Researcher: The target is PDZ domain-containing protein 8 (Pdzd8) from Drosophila melanogaster: HQESLRRASALVSLNFVMQFLFHEFKNSNRVRKWFYRKLSIELDELISKTTTGKLLDKLTIKELELGDQFPDVKSLSVHNVELDKDEQRIENLDLLLDINYVGNFTTSIDADMVLGKKGSITLRVKQLSGMARLQFTRKPYTHWSISFLGDPELILDIESKYQGRQMQSNITNLISNQIRKAVRRKHTLPNYKLRYKP

The starting antibody Fv, with VH and VL each numbered sequentially, is: VH: QVQLVQSGAEVKKPGASVKVSCKASGGTFSSYTIHWVRQAPGQGLEWIGYIIPLFGITGYNQKFKNRVTMTRDTSTSTAYMELSRLRSEDTAVYYCARGSYTSSGYEYFDYWGQGTTLTVSS VL: DIQMTQSPSSLSASVGDRVTITCKASQSVSYSGDSYMNWYQQKPGKAPKLLIYAASSLQSGVPSRFSGSGSGTDFTLTISPVQAEDFATYYCQQSYSDPYTFGAGTKLELK

The two are predicted to dock like this:
Amino acid sequence: HQESLRRASALVSLNFVMQFLFHEFKNSNRVRKWFYRKLSIELDELISKTTTGKLLDKLTIKELELGDQFPDVKSLSVHNVELDKDEQRIENLDLLLDINYVGNFTTSIDADMVLGKKGSITLRVKQLSGMARLQFTRKPYTHWSISFLGDPELILDIESKYQGRQMQSNITNLISNQIRKAVRRKHTLPNYKLRYKP
Amino acid sequence: QVQLVQSGAEVKKPGASVKVSCKASGGTFSSYTIHWVRQAPGQGLEWIGYIIPLFGITGYNQKFKNRVTMTRDTSTSTAYMELSRLRSEDTAVYYCARGSYTSSGYEYFDYWGQGTTLTVSS
Amino acid sequence: DIQMTQSPSSLSASVGDRVTITCKASQSVSYSGDSYMNWYQQKPGKAPKLLIYAASSLQSGVPSRFSGSGSGTDFTLTISPVQAEDFATYYCQQSYSDPYTFGAGTKLELK
């Protein structure tokens, strides 16, 4: 009972510190460059996997806004700790986090197509929530990784245009579905494969 | 109203290729996904893949990835599926189907073509 | 790949009967309260016809004697009362993840 109250107070303090750091660094060129790089890699992978990639000349990230909130941590627990042979250093550390994000991360992507055709997508993340595993490991090399234990709750606001005109809702729904499928494939166990290293 | 009309039956020898067409009428073609599904004699349904006509984006079942090519011609509202290096086990009825999405993001096949029978025999 | 197991594989019924067909997915096909499960009817020599989408939503033009229910991994198609035109094969299909997969089918036959 008293332990639960102390943990709740610690979480409030943690969330306050994280929100403060987020607002201090969200406009940092280094942080924004990191997000541009990660998004560009995902876009390049998308293009290289389609046989229609020759219809696309160029994808350009026109806008990247990190939003107004850092993810809120509703619970945090240590799932697993492993030490090295000498029991001096942490070899593995697994954390379980219940997170809720409502920060309105926004990106706009323009597509230059063959024959001078143009498309654009503006994506805003309204909600991303779920139980996540945050892992530190030294093998095969020192890094952190993050994944969701089950499919996260993901609410997206999508606007899409073709030749300057808003696309039909069926196309916008299709794009939303593809994004949800990509999150399930790449960021949710058991399909977790991504490792994040600065 | 919405109709998908497929090309006629084909008889092919092993090792050949076949190209099946699916012409849409009575609705918007480019804003809907076109899926291909086959059914071997006396068997169930097997998903082959899709094309999104507006962008020409395709996705293939890994089983067929090296042998199937899906294309479209938006000016004629027609989707195509080409299957190469045919084998006797490719004998089946091949269907095209229109994929529709809801605002919640789930897809269903609301209209189907009549089917194209492919026979692969020596 | 998500495997779809339908039961029974065949079923005999009389006109007027209540028929229940089940479909079990090898993993959940539900997300945020939505179920990515569709049901199709196929008569011999004909293309499949959509009956139910999103587990329980009735397609336009489909009689109300067809109903669907379930979530997660377990889904049910119910026909009540069975009519003469309902003797056909029924397939469930998930649209949750690629590749999309179908059940093996349930053949409904006149008793």

Modeller: Every structure and effect described here is computed by a prediction model, not measured.

Researcher: Is histidine in place of VH Thr28, with serine in place of VH Tyr32, an upgrade?

Modeller: No, a predicted sidegrade, as poor as the start. Neither version has a reliable placement on the target, so contacts cannot explain these CDR-H1 swaps. The start remains our template.

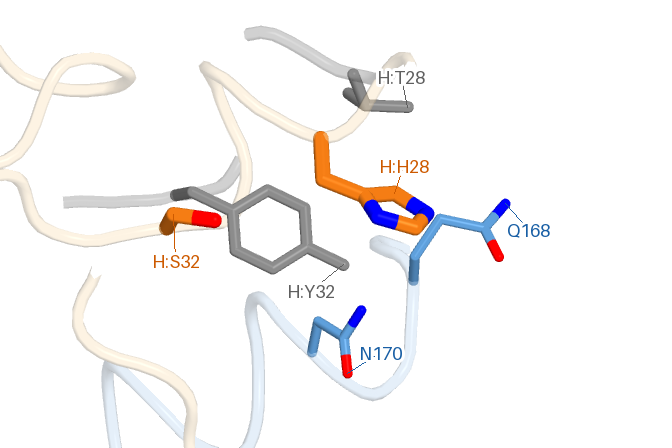
VH His28 and Ser32 are shown with target Gln168 and Asn170, with old side chains gray, new ones orange and target residues blue. The close-ups each come from a single predicted structure, whose polar contacts are dashed; the discussion ignores those that don't recur across predictions.

Researcher: Which way does affinity shift with asparagine in place of VH Ser31, alanine in place of VH Thr33 and tyrosine in place of VL Ala54?

Modeller: Neither way, by prediction. Changing CDR-H1 and CDR-L2 together leaves the docking uncertain, and the template stands.

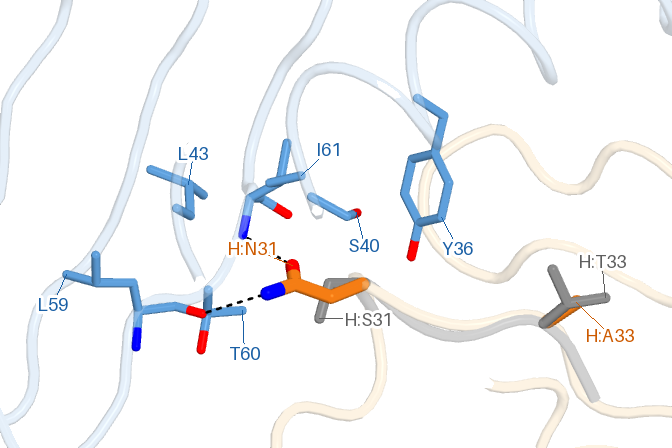
VH Asn31 and Ala33 appear with target Tyr36, Ser40 and Leu43, the old binder overlaid on the new pose.

Researcher: Can I order those two VH swaps plus tryptophan in place of VH Tyr50 without losing binding?

Modeller: Yes, but predicted binding stays just as poor. This candidate, with its larger CDR-H2 ring, also lacks a convincing pose, so nothing carries forward.

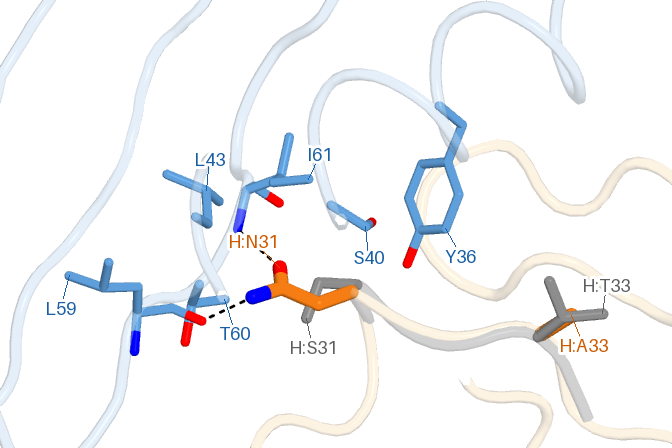
VH Asn31 and Ala33 appear with target Leu59, Thr60 and Ile61, the old binder overlaid on the new pose.

Researcher: Is aspartate in place of VL Ser97 an upgrade?

Modeller: Yes, a large predicted upgrade. The antibody now takes a defined position, with this CDR-L3 aspartate forming a salt bridge to target Arg185. That target helix also carries Arg180, Lys181 and Arg184, so a negative charge plausibly anchors the loop there. This becomes the template.

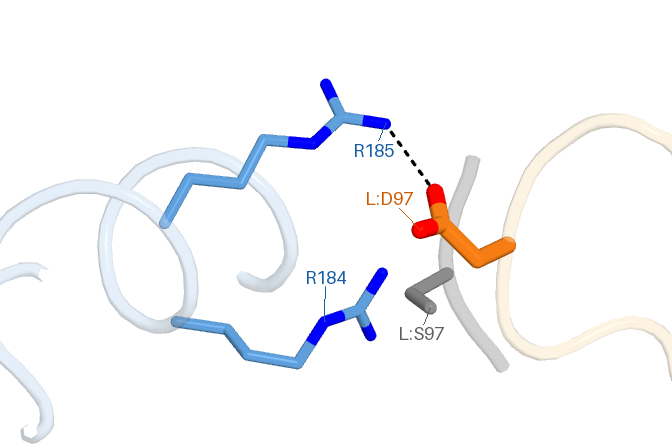
Aspartate in place of VL Ser97 is shown with target Arg184 and Arg185.

Researcher: Predict the direction for asparagine in place of VH Ser31 together with, in VL, glutamine in place of Tyr31, tyrosine in place of Asp97 and tryptophan in place of Tyr100.

Modeller: Downward; predicted affinity drops sharply, and the pose turns uncertain. In the template, which we keep, VH Ser31 hydrogen-bonds to target Gln168, VL Tyr31 lies against target Asp151, Pro152, Arg180 and Arg184, and VL Tyr100 grazes target Lys181. Losing VL Asp97's salt bridge is a likely cause, but the four swaps cannot be separated.

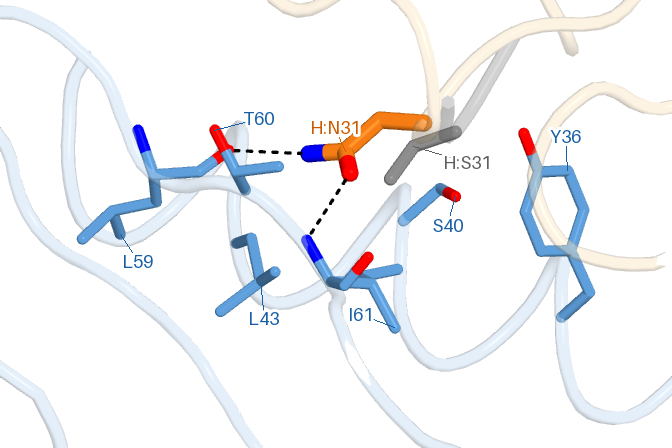
VH Asn31 appears with target Tyr36, Leu43 and Leu59, the old binder overlaid on the new pose.

Researcher: Can I safely order a VH with asparagine in place of both Ser31 and Gly59, alanine in place of both Thr33 and Thr58, and tryptophan in place of Phe55?

Modeller: Yes, binding is expected to improve, and this becomes the template. In CDR-H2, Phe55 rests on target Met113 and Tyr162, whereas tryptophan reaches target Leu55, Tyr162, Met167 and Ile171. The broader ring may cover that hydrophobic patch better, though no swap is isolated.

VH Asn31 loses serine's hydrogen bond to target Gln168, the alanines only brush the target, and VH Asn59 makes no lasting contact. Elsewhere, VL Tyr36 gains a hydrogen bond to target Arg180.

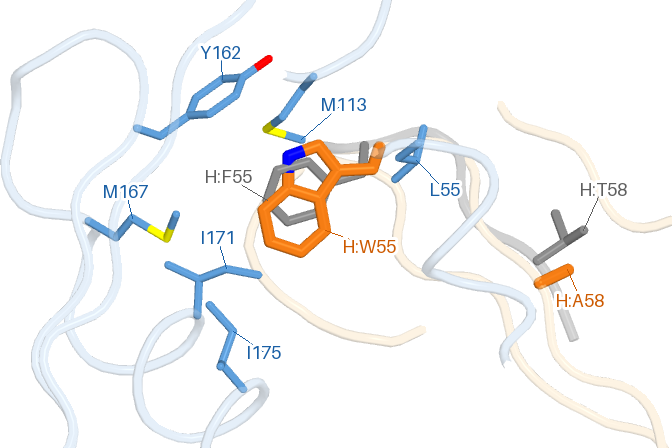
VH Trp55 and Ala58 are shown with target Leu55, Tyr162, Met167 and Ile171.

Researcher: Is glutamine in place of VL Tyr36 an upgrade?

Modeller: No, more of a sidegrade in the model, so the template stays. This CDR-L1 position gives up its bond to target Arg180 and just skims target Asn177. New contacts, including VL Tyr31 against target Arg180, may compensate.

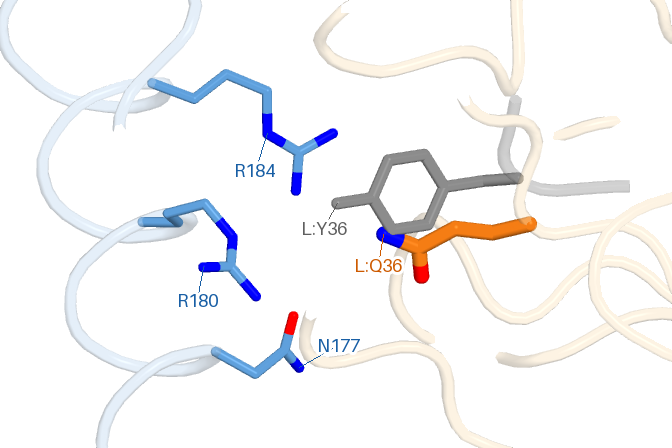
Glutamine in place of VL Tyr36 is shown with target Asn177, Arg180 and Arg184.

Researcher: Where does affinity go with arginine in place of VH Tyr50 and phenylalanine in place of VL Tyr31?

Modeller: In neither direction; predicted affinity is about level. The arginine trades a hydrogen bond with target Gln178 for a positive charge near target Lys181, while the phenylalanine adds packing against target Leu154 and Arg180. Repulsion and packing may cancel. Neither swap is kept.

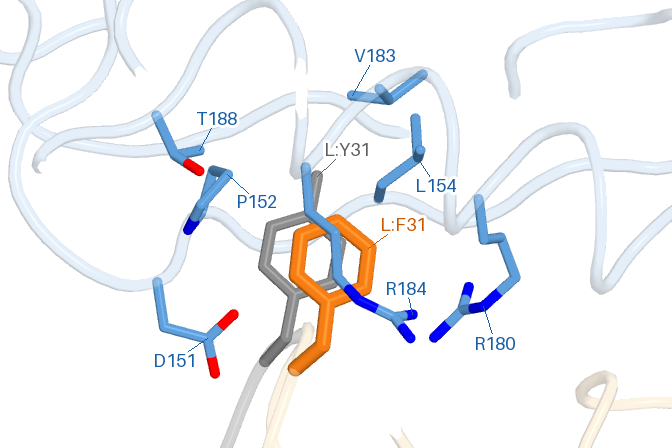
Phenylalanine in place of VL Tyr31 is shown with target Asp151, Pro152, Leu154, Arg180 and Arg184.

Researcher: Can I order methionine in place of VH Leu54, with phenylalanine in place of both VH Trp55 and Ile57, without worry?

Modeller: Not quite; predicted binding drops slightly, so the template holds. The methionine meets target Tyr162 instead of Ile171, VH Phe55 exchanges target Leu55 for Met113, and VH Phe57 adds target Thr51. Packing remains extensive, so the dip may reflect hydrogen bonds lost elsewhere, to target Asn177 and Arg180.

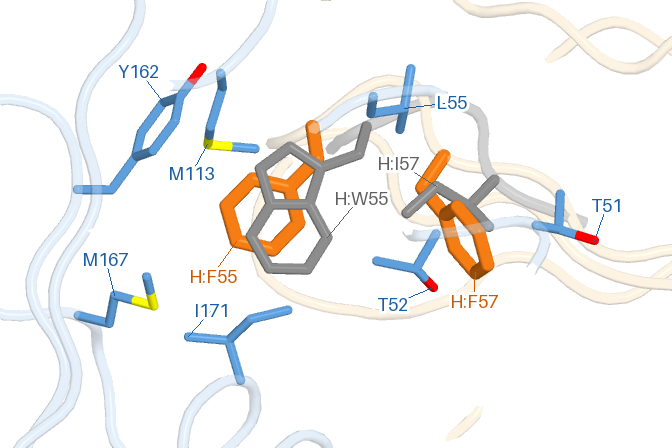
VH Phe55 and Phe57 are shown with target Thr51, Leu55, Met113 and Tyr162.

Researcher: Is it an upgrade to put serine in place of VH Asn31, isoleucine in place of VH Leu54 and arginine in place of VL Ser30?

Modeller: No, a computed sidegrade. The arginine turns a glancing contact with target Asp151 into a salt bridge, and the serine regains its bond to target Gln168. However, isoleucine only grazes target Ile171, where leucine sits snugly. Gains and losses may balance, and the template is unchanged.

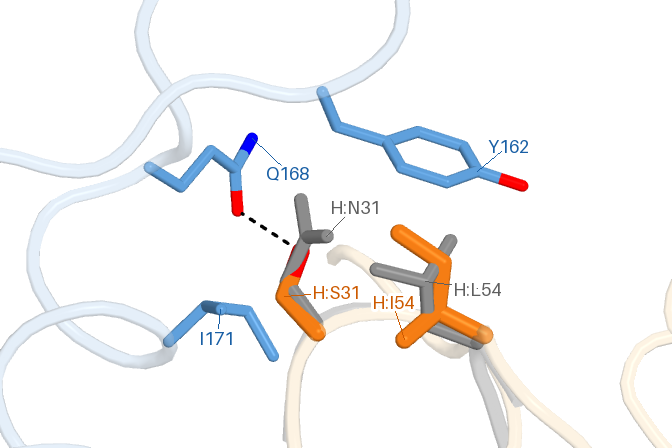
VH Ser31 and Ile54 are shown with target Tyr162, Gln168 and Ile171.

Researcher: Predict the shift for tyrosine in place of VH Asn59 with arginine in place of VL Ser30.

Modeller: Upward; modelled affinity rises. Where asparagine has no stable partner, tyrosine leans on target Thr51 and hydrogen-bonds to target Thr52. The arginine again pairs with target Asp151. Longer reach and complementary charge may both help, and both swaps enter the template.

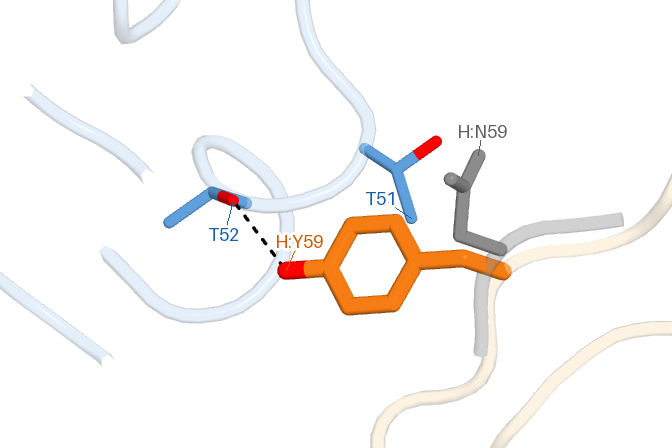
Tyrosine in place of VH Asn59 is shown with target Thr51 and Thr52.

Researcher: Can I order serine in place of VH Asn31 and phenylalanine in place of VH Ile57 without losing binding?

Modeller: No, binding is predicted to drop. Serine bonds to target Gln168 again, but phenylalanine loses isoleucine's contact with target Leu55, and VH Tyr50 loses its bond to target Gln178. We keep the template.

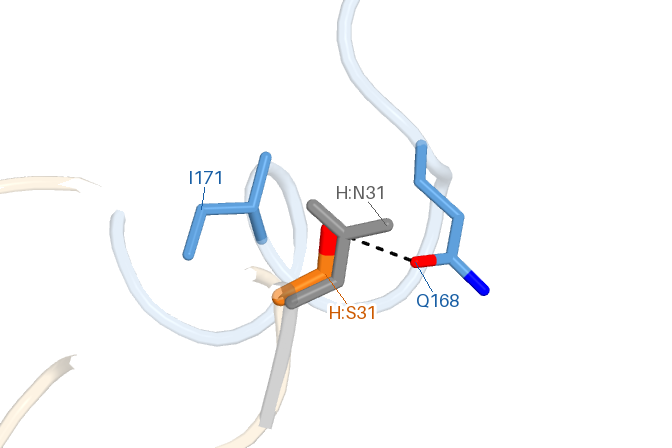
Serine in place of VH Asn31 is shown with target Gln168 and Ile171.

Researcher: Is phenylalanine in place of VH Ile57 an upgrade by itself?

Modeller: No, a large predicted downgrade, so isoleucine stays. The ring still meets target Thr51 and Thr52 but misses target Leu55. VH Trp55 also loses target Leu55 and Met113, and VH Tyr50 again loses its hydrogen bond. The bulkier side chain probably unsettles its neighbours, at a cost that varies with the accompanying swaps.

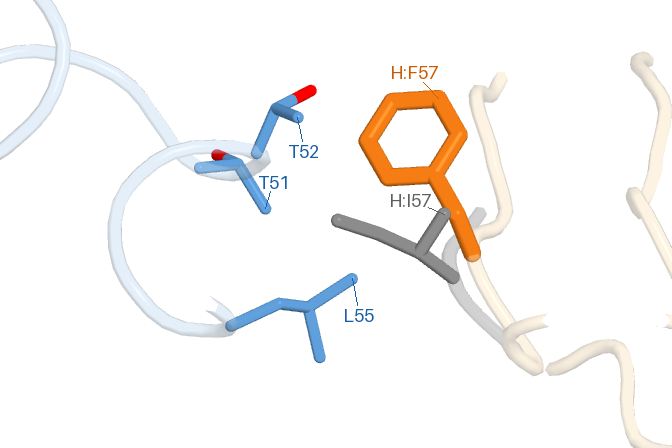
Phenylalanine in place of VH Ile57 is shown with target Thr51, Thr52 and Leu55.

Researcher: Which way does affinity move with serine in place of VH Asn31 and isoleucine in place of VH Leu54?

Modeller: Downward, by prediction. The contacts do not explain it: isoleucine keeps leucine's packing on target Tyr162, and serine gains a bond to target Gln168. The template stays.

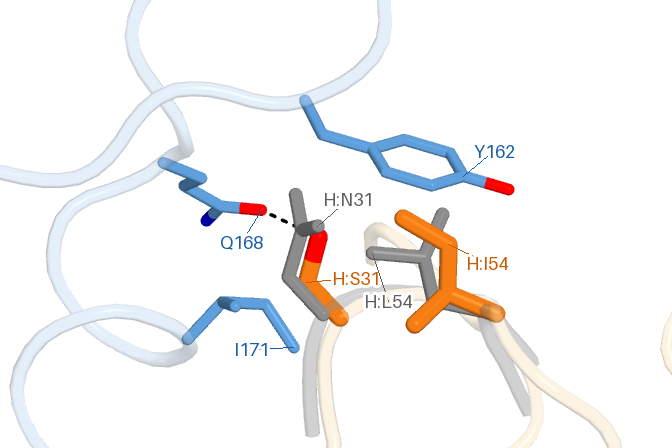
VH Ser31 and Ile54 are drawn with target Tyr162, Gln168 and Ile171.

Researcher: Which candidate is best overall?

Modeller: The one carrying VH Asn31, Ala33, Trp55, Ala58 and Tyr59 with VL Arg30 and Asp97. It is predicted to bind far better than the start, with moderate confidence in its interface: VH: QVQLVQSGAEVKKPGASVKVSCKASGGTFSNYAIHWVRQAPGQGLEWIGYIIPLWGIAYYNQKFKNRVTMTRDTSTSTAYMELSRLRSEDTAVYYCARGSYTSSGYEYFDYWGQGTTLTVSS VL: DIQMTQSPSSLSASVGDRVTITCKASQSVRYSGDSYMNWYQQKPGKAPKLLIYAASSLQSGVPSRFSGSGSGTDFTLTISPVQAEDFATYYCQQSYDDPYTFGAGTKLELK

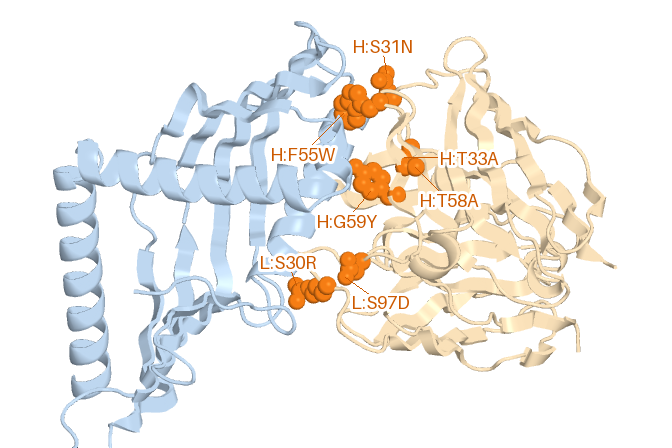
The whole complex shows the target in pale blue and the binder in pale orange, with side chains that differ from the start as orange spheres.

Researcher: What does this target want from a binder?

Modeller: The predictions favor acidic side chains facing its basic helix. VL Asp97 against target Arg185 has the clearest support, while VL Asp34 pairs with target Arg180, and VL Asp98 with target Lys181 and Arg185. CDR-H3 holds target Asn170, Asn173 and Asn177 through backbone hydrogen bonds.

They also favor a large aromatic at VH 55 on the hydrophobic patch, tyrosine at VH 59 beside the target threonines, and a positive charge at VL 30 opposite target Asp151, although those gains come from combined swaps. Keep isoleucine at VH 57 and avoid phenylalanine there. Be wary of combining VH Ser31 with Ile54, or of giving up the negative charge at VL 97.